The starting design is a 116-residue nanobody, modelled against a eukaryotic dynein light chain with its three CDR loops spread across a helix and a neighbouring stretch of β-strand.

Target sequence: MSEEMQQEAIELATSALEKYSVEKDMAAHIKKECDRRFGHTWHVVVGKNFGSYVTHETKHFIYFYVGQYAILMWRS

Starting nanobody: EVKLVESGGGLVQPGGSLRLSCAASGSISDYLQMGWYRQTPGKQRDLVADIFSVGLTNYGDSVKGRFTISRDNTKNTVYLQMNSLKPEDTAVYYCYGVLYYGGRYWGQGTQVTVSS

The predicted pose of the binder on its target:
Amino acid sequence: MSEEMQQEAIELATSALEKYSVEKDMAAHIKKECDRRFGHTWHVVVGKNFGSYVTHETKHFIYFYVGQYAILMWRS
Amino acid sequence: EVKLVESGGGLVQPGGSLRLSCAASGSISDYLQMGWYRQTPGKQRDLVADIFSVGLTNYGDSVKGRFTISRDNTKNTVYLQMNSLKPEDTAVYYCYGVLYYGGRYWGQGTQVTVSS
């Protein structure tokens, strides 16, 4: 993932966590913005404690933390 | 094999300063996110500070203005500069890192004690 795309993803996630209180709504917002900005199809998980195993397009995967929340984003 | 090693902890007087270092095996450029949590006995770990590879930083409310996180790619190290230390900053400080392709890793922790 390019540095520009990484920065946008982190900022989108941070903004979503400030606006919404329910993880599903956070994930929905981030997913919709990613599809709009970067093209279909993105998938997003927001939670505090989860495992994951996903297949993604090369350089279209990011996993990071904002406060207590883990944010997983990928395109497939 | 991912390994994170903290250093720089110790005993310091209130108002003093310490600089923590976290050395990573491999390159810190492989980490999307690196930072520090701290834990006092009987409490959960709290975010102290973190820094993303793109330069974005976050700080816990109780340390804003006193602590500064930075990364130095030439030394392959993340630093936490702690100024104006208070007794409530006494804790075990854990380095953590998140790789680009998943995985969060923790260091062993370093004790910081602030007392007169």
């Amino acid at each position: 993932m390019s540095e520009e795309m990484q920065q946008e993803a982190i900022e989108l996630a941070t903004s979503a966590l400030e606006k919404y209180s329910v993880e599903k709504d956070m994930a929905a917002h981030i997913k919709k913005e990613c599809d709009r900005r970067f093209g279909h199809t993105w998938h997003v998980v927001v939670g505090k404690n989860f495992g994951s195993y996903v297949t993604h397009e090369t350089k279209h995967f990011i996993y990071f933390y904002v406060g207590q929340y883990a944010i997983l984003m990928w395109r497939s | 094999e991912v390994k994170l090693v903290e250093s720089g902890g110790g005993l310091v007087q209130p108002g003093g300063s310490l600089r923590l270092s976290c050395a990573a095996s491999g390159s810190i450029s492989d980490y999307l996110q690196m930072g520090w949590y701290r834990q006092t006995p009987g409490k959960q770990r709290d975010l102290v500070a973190d820094i993303f590879s793109v330069g974005l930083t976050n700080y816990g409310d109780s340390v804003k203005g006193r602590f500064t996180i930075s990364r130095d790619n030439t030394k392959n190290t993340v630093y936490l500069q702690m100024n104006s230390l208070k007794p409530e900053d006494t804790a075990v400080y854990y380095c953590y890192g998140v790789l680009y392709y998943g995985g969060r890793y923790w260091g062993q922790g370093t004790q910081v004690t602030v007392s007169s």

Residues are numbered sequentially along each chain, not by an antibody scheme. The nanobody's CDR2 lies against the target helix at Glu3, Gln6, Gln7 and Ile10, and also reaches Phe64 on the strand. CDR1 meets the target's Ile62, Phe64 and Tyr65, while CDR3 covers Tyr63 and Tyr65 and reaches across to Gln6. Every structure and binding effect here comes from computation, and none has been measured. Each variant is compared with the parent sequence, meaning the best design up to that point.

L32M changes a CDR1 leucine that rests against the target's Ile62 and Phe64. With this mutation, the nanobody is predicted to bind more strongly. Met32 keeps Ile62 and trades Phe64 for Gln6 and Ile10, so its longer, unbranched side chain probably does a better job of bridging strand and helix. L32M becomes part of the parent sequence.

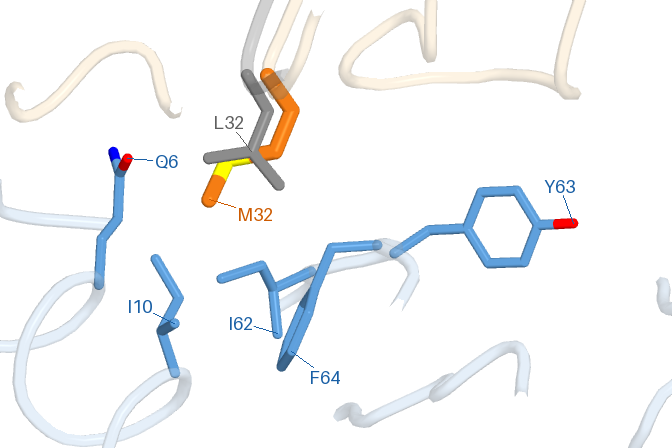
L32M beside the target's Gln6, Ile10, Ile62 and Phe64, with the old side chain in gray, the new one in orange and target residues in blue. The close-ups each come from a single predicted structure, whose polar contacts are dashed; some don't hold up in repeat predictions, and the text doesn't count them.

V54P alters a CDR2 valine that touches Glu3 and Gln6 on the target helix. It produces no net change in predicted binding. Proline adds contacts with Gln7 and Ile10, but a hydrogen bond from the nanobody's framework Tyr37 to the backbone of target Gly67 disappears. The effects may cancel, and valine stays.

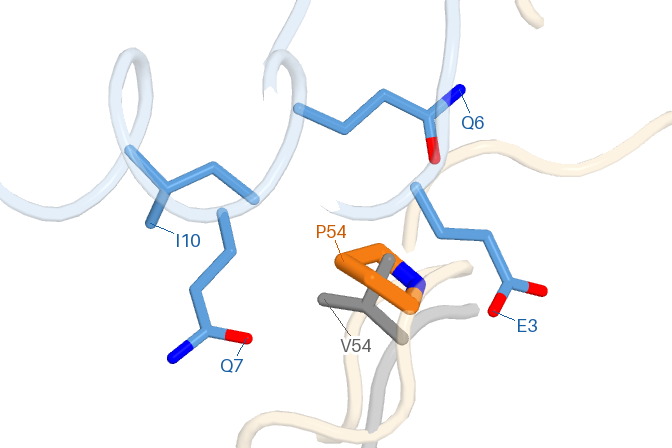
V54P with the target's Glu3, Gln6, Gln7 and Ile10.

Also in CDR2, L56I replaces a leucine lying against the target's Gln7 and Ile10. Modelled binding is essentially unaffected. Isoleucine reaches the same two residues, suggesting that either branching pattern suits this patch, and the parent keeps leucine.

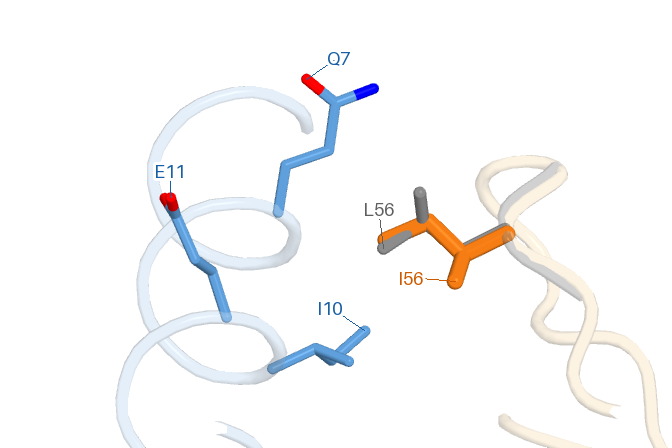
L56I with the target's Gln7, Ile10 and Glu11.

F52Y adds a hydroxyl to the CDR2 ring that sits against the target's Ile10 and Phe64. This variant is predicted to bind better. Tyr52 retains both contacts and gains a hydrogen bond to the backbone of target Tyr65, while the nanobody's Met32 picks up Phe64. The hydroxyl likely supplies a polar anchor at no cost to the aromatic packing. F52Y is carried forward alongside L32M.

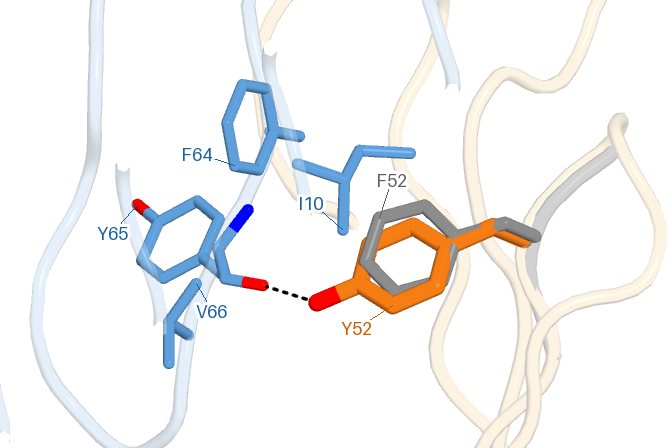
F52Y with the target's Ile10, Phe64 and Tyr65.

V54P returns on this new parent, where Val54 contacts the target's Glu3, Gln6 and Gln7. Predicted affinity comes out about even. Proline adds Ile10, the nanobody's Met32 swaps Phe64 for Gln6, and its Ser53 loses a hydrogen bond to Gln6. The ring seems to redistribute contacts without improving the fit, so valine remains.

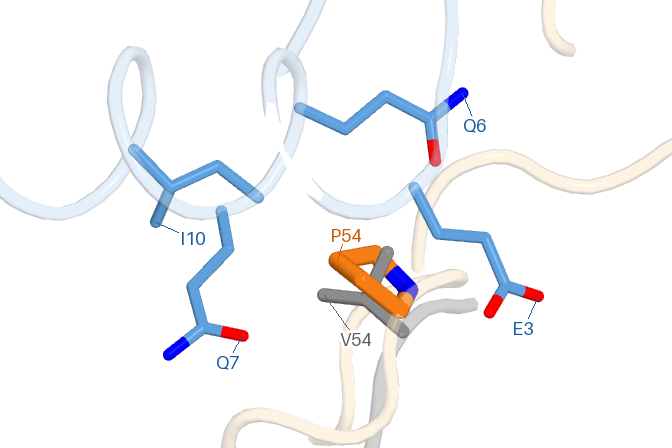
V54P with the target's Glu3, Gln6, Gln7 and Ile10.

In CDR3, V98Q replaces a valine that nestles against the target's Tyr63 and Tyr65. The variant is expected to fall behind the parent sequence. Gln98 still touches both rings, but a longer, polar side chain is probably a poorer match for them than compact, nonpolar valine.

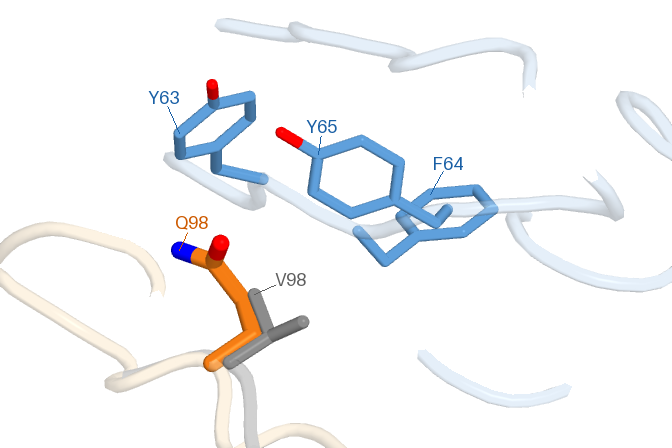
V98Q with the target's Tyr63, Phe64 and Tyr65.

L56P puts proline in place of the leucine covering the target's Gln7 and Ile10. The nanobody is predicted to bind less strongly. Pro56 merely grazes Gln7. Elsewhere, the hydrogen bond to target Gln6 passes from the nanobody's Ser53 to its Tyr100, and its Tyr101 loses its packing against target Phe61. Proline likely lacks the reach to cover the helix and may also disturb the loop.

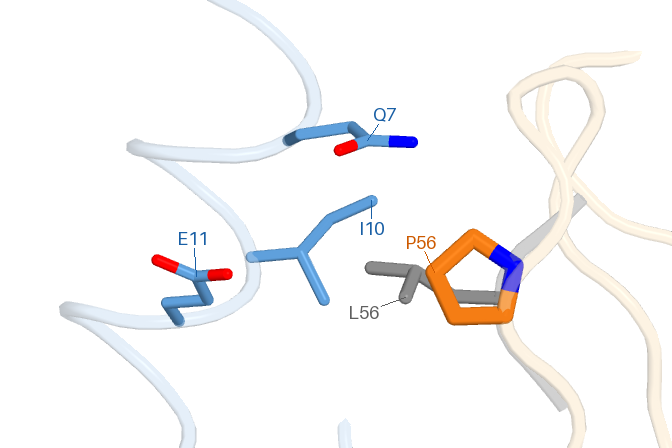
L56P with the target's Gln7, Ile10 and Glu11.

Y100Q changes a CDR3 tyrosine that, in the current parent, only brushes the target's Gln6, Phe61 and Tyr63. It produces a large gain in predicted binding. Gln100 settles against Phe61, although the nanobody's Met32 gives up Ile10 and Phe64. A slimmer, more flexible side chain may fit where the ring sat awkwardly, but the contacts alone do not explain so large an effect. Y100Q joins L32M and F52Y in the parent sequence.

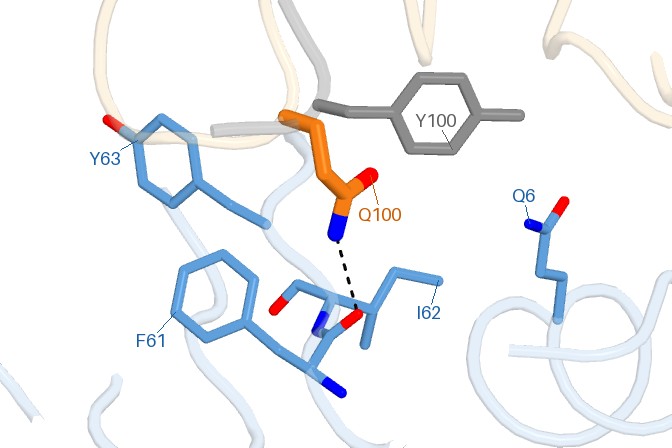
Y100Q with the target's Gln6, Phe61 and Tyr63.

L56G removes the leucine side chain that meets the target's Gln7 and Ile10. Computed binding is diminished. Gly56 makes no lasting contact, which fits the behaviour of isoleucine and proline here: the position appears to need a hydrophobic group long enough to reach Ile10.

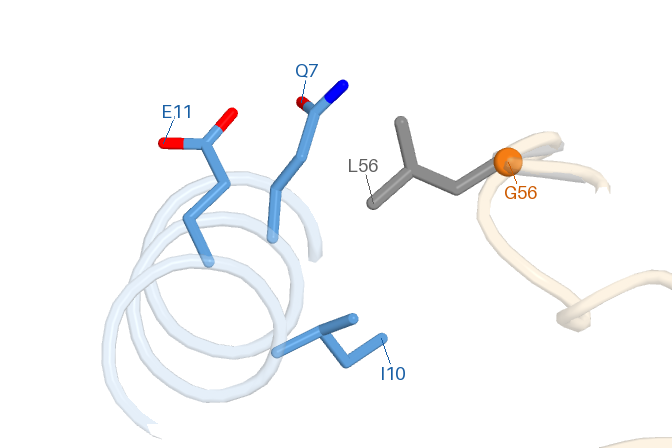
L56G with the target's Gln7, Ile10 and Glu11.

G102N adds a side chain to a CDR3 glycine that has no consistent contact with the target. This variant is predicted to bind about as well as its parent. Asn102 does not engage the target either, which probably explains the indifference, and glycine is retained.

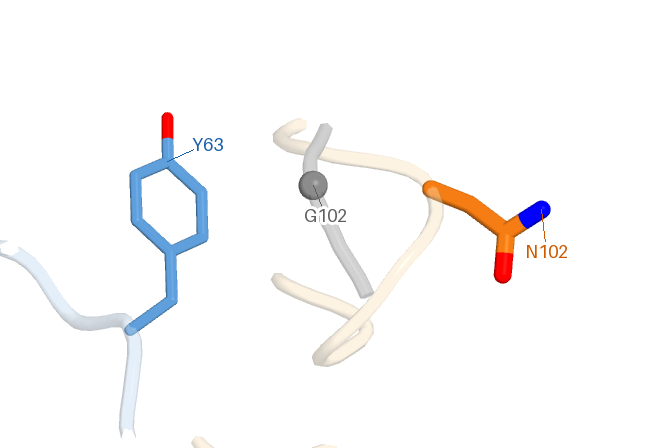
G102N with the target's Tyr63.

Y52Q replaces the tyrosine that lies against the target's Ile10 and Phe64 and hydrogen-bonds to the Tyr65 backbone. The result is a large loss in predicted affinity. The variant cannot be placed on the target with confidence, so its contacts cannot be read. Since both phenylalanine and tyrosine support the complex, the ring seems central, and hydrogen-bonding capacity alone seems no substitute.

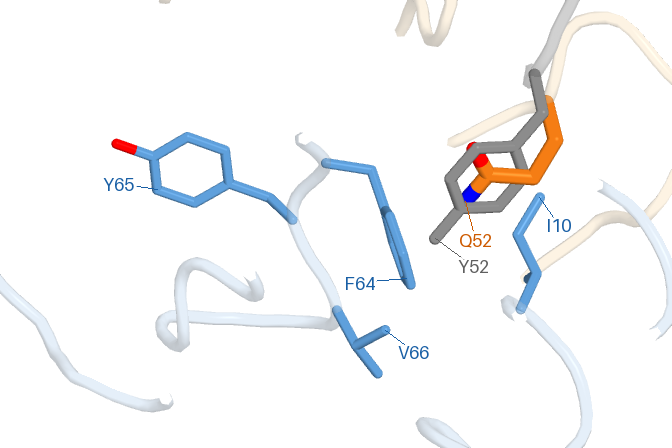
Y52Q with the target's Ile10, Phe64 and Tyr65.

Y101W enlarges a CDR3 tyrosine that only skims the target's Phe61. The variant is expected to land far behind the parent sequence. Trp101 makes only glancing contact with His56 and Phe61 of the target. The bulkier indole may be hard for the loop to accommodate, though the contacts give no clear explanation.

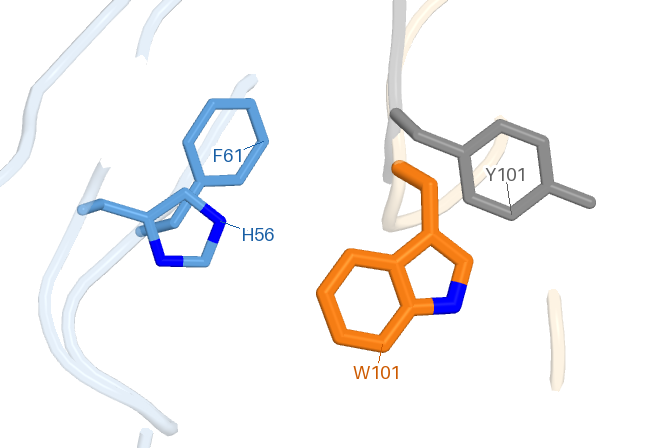
Y101W with the target's His56 and Phe61.

V98H tests histidine in place of the valine against the target's Tyr63 and Tyr65. The nanobody is predicted to bind much less strongly. Yet His98 keeps both contacts and adds a hydrogen bond to the Tyr63 backbone, and the nanobody's Met32 regains Ile10 and Phe64. The added contacts do not account for the loss, but taken with glutamine, the result suggests that this site dislikes larger, polar side chains.

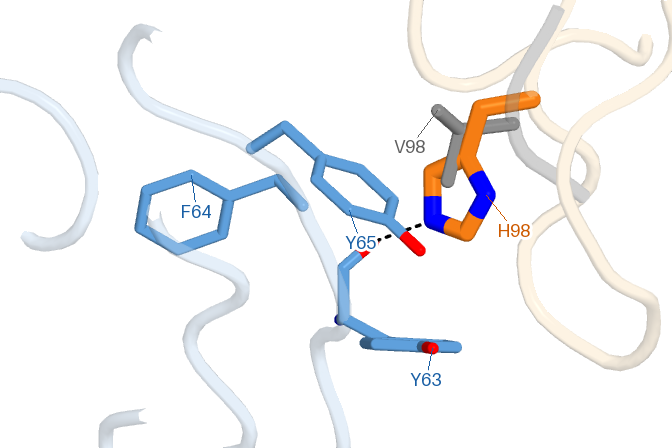
V98H with the target's Tyr63, Phe64 and Tyr65.

M32G strips away the CDR1 methionine, which now touches the target's Gln6 and Ile62. It produces a loss in predicted binding. Gly32 holds no steady contact, presumably leaving a gap between helix and strand.

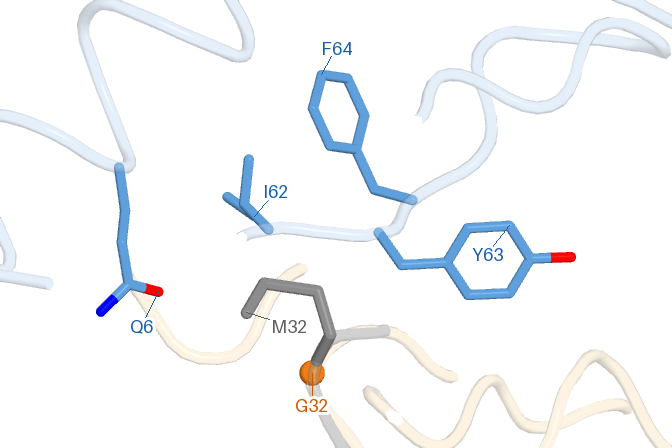
M32G with the target's Gln6, Ile62, Tyr63 and Phe64.

R104I replaces a CDR3 arginine that lies against the target's Tyr65. Modelled binding is greatly diminished. Ile104 still touches that tyrosine, so contact alone is apparently not enough. Arginine may offer a cation–π interaction with the ring, or simply a better reach, though the contacts do not establish either.

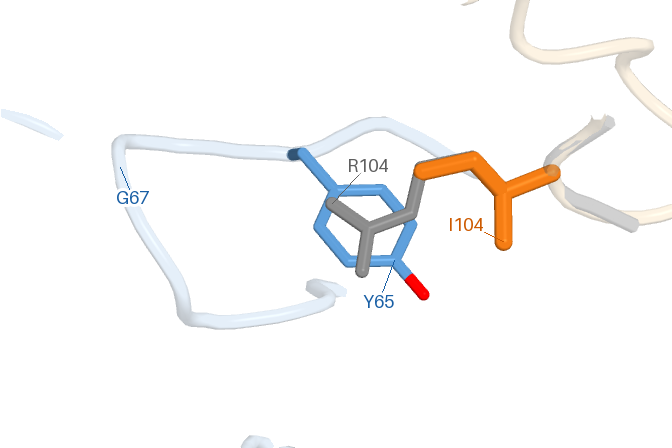
R104I with the target's Tyr65 and Gly67.

R104H exchanges the same arginine, against target Tyr65, for histidine. This variant is predicted to bind far worse. His104 keeps the contact and even forms a hydrogen bond to Tyr65. Like isoleucine, however, it is shorter than arginine and lacks a dependable positive charge, which may be why neither can stand in for it.

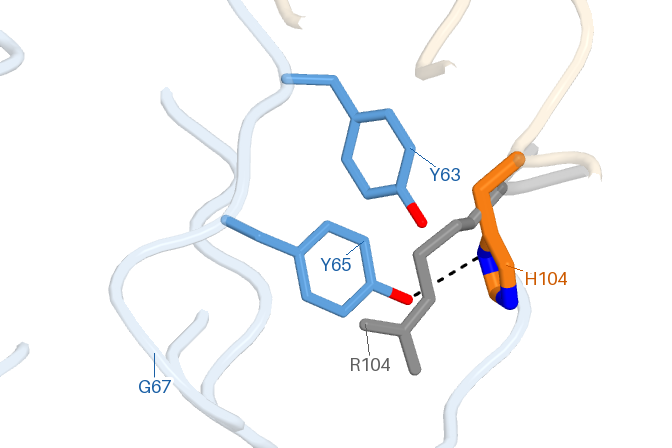
R104H with the target's Tyr63, Tyr65 and Gly67.

M32N puts a short amide in place of the methionine spanning the target's Gln6 and Ile62. Predicted affinity falls. Asn32 hydrogen-bonds to the backbone of target Tyr63 but loses both of methionine's contacts, and the nanobody's Ser53 no longer bonds to Gln6. Together, leucine, methionine, glycine and asparagine suggest that nonpolar bulk and reach matter most here.

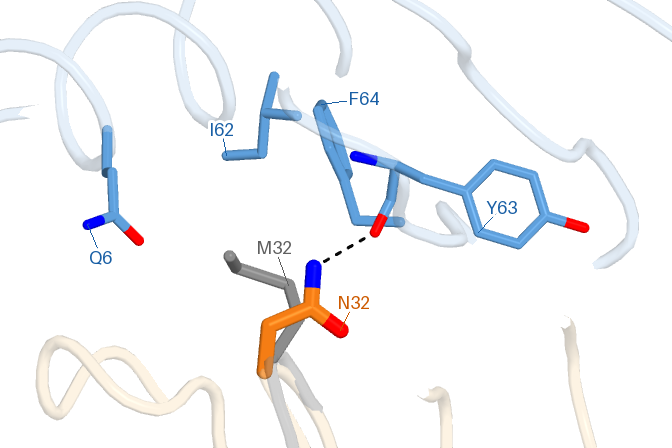
M32N with the target's Gln6, Ile62, Tyr63 and Phe64.

The best design overall is L32M+F52Y+Y100Q. It is predicted to bind far better than the starting nanobody, and its interface is modelled with confidence.

Final nanobody: EVKLVESGGGLVQPGGSLRLSCAASGSISDYMQMGWYRQTPGKQRDLVADIYSVGLTNYGDSVKGRFTISRDNTKNTVYLQMNSLKPEDTAVYYCYGVLQYGGRYWGQGTQVTVSS

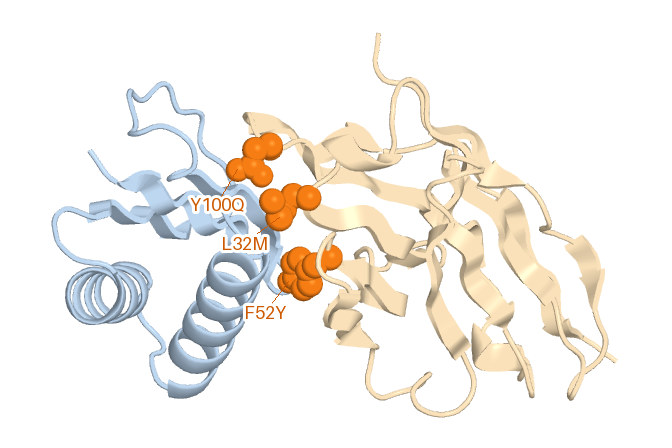
The whole final complex, with the target in pale blue, the nanobody in pale orange and the side chains changed by L32M+F52Y+Y100Q as orange spheres.

For this target, the predictions favor a binder that covers the hydrophobic surface between helix and strand while hydrogen-bonding to the nearby backbone. Nanobody position 52 needs an aromatic ring against the target's Ile10 and Phe64, preferably tyrosine, which also bonds to the Tyr65 backbone. Position 32 does best with a long, nonpolar methionine reaching Gln6 and Ile62, and position 56 with leucine or isoleucine over Gln7 and Ile10. In CDR3, the preferences are compact valine at 98 against Tyr63 and Tyr65, glutamine over tyrosine at 100 beside Phe61, and arginine at 104 against Tyr65. The nanobody's Gln33, Tyr37 and Ser53 contribute hydrogen bonds to the Tyr65 backbone, the Gly67 backbone and Gln6 respectively, although none was mutated to test its importance.

Position 54 tolerates proline and position 102 tolerates asparagine, with no predicted benefit. The models argue against removing the ring at 52, shrinking the side chains at 32 or 56, placing larger polar residues at 98, using tryptophan at 101, or trading Arg104 for isoleucine or histidine. They also caution against chasing hydrogen bonds for their own sake: the new bond at 52 comes with a predicted gain and leaves the original ring in place, whereas those at 32, 98 and 104 replace a well-suited side chain and come with predicted losses.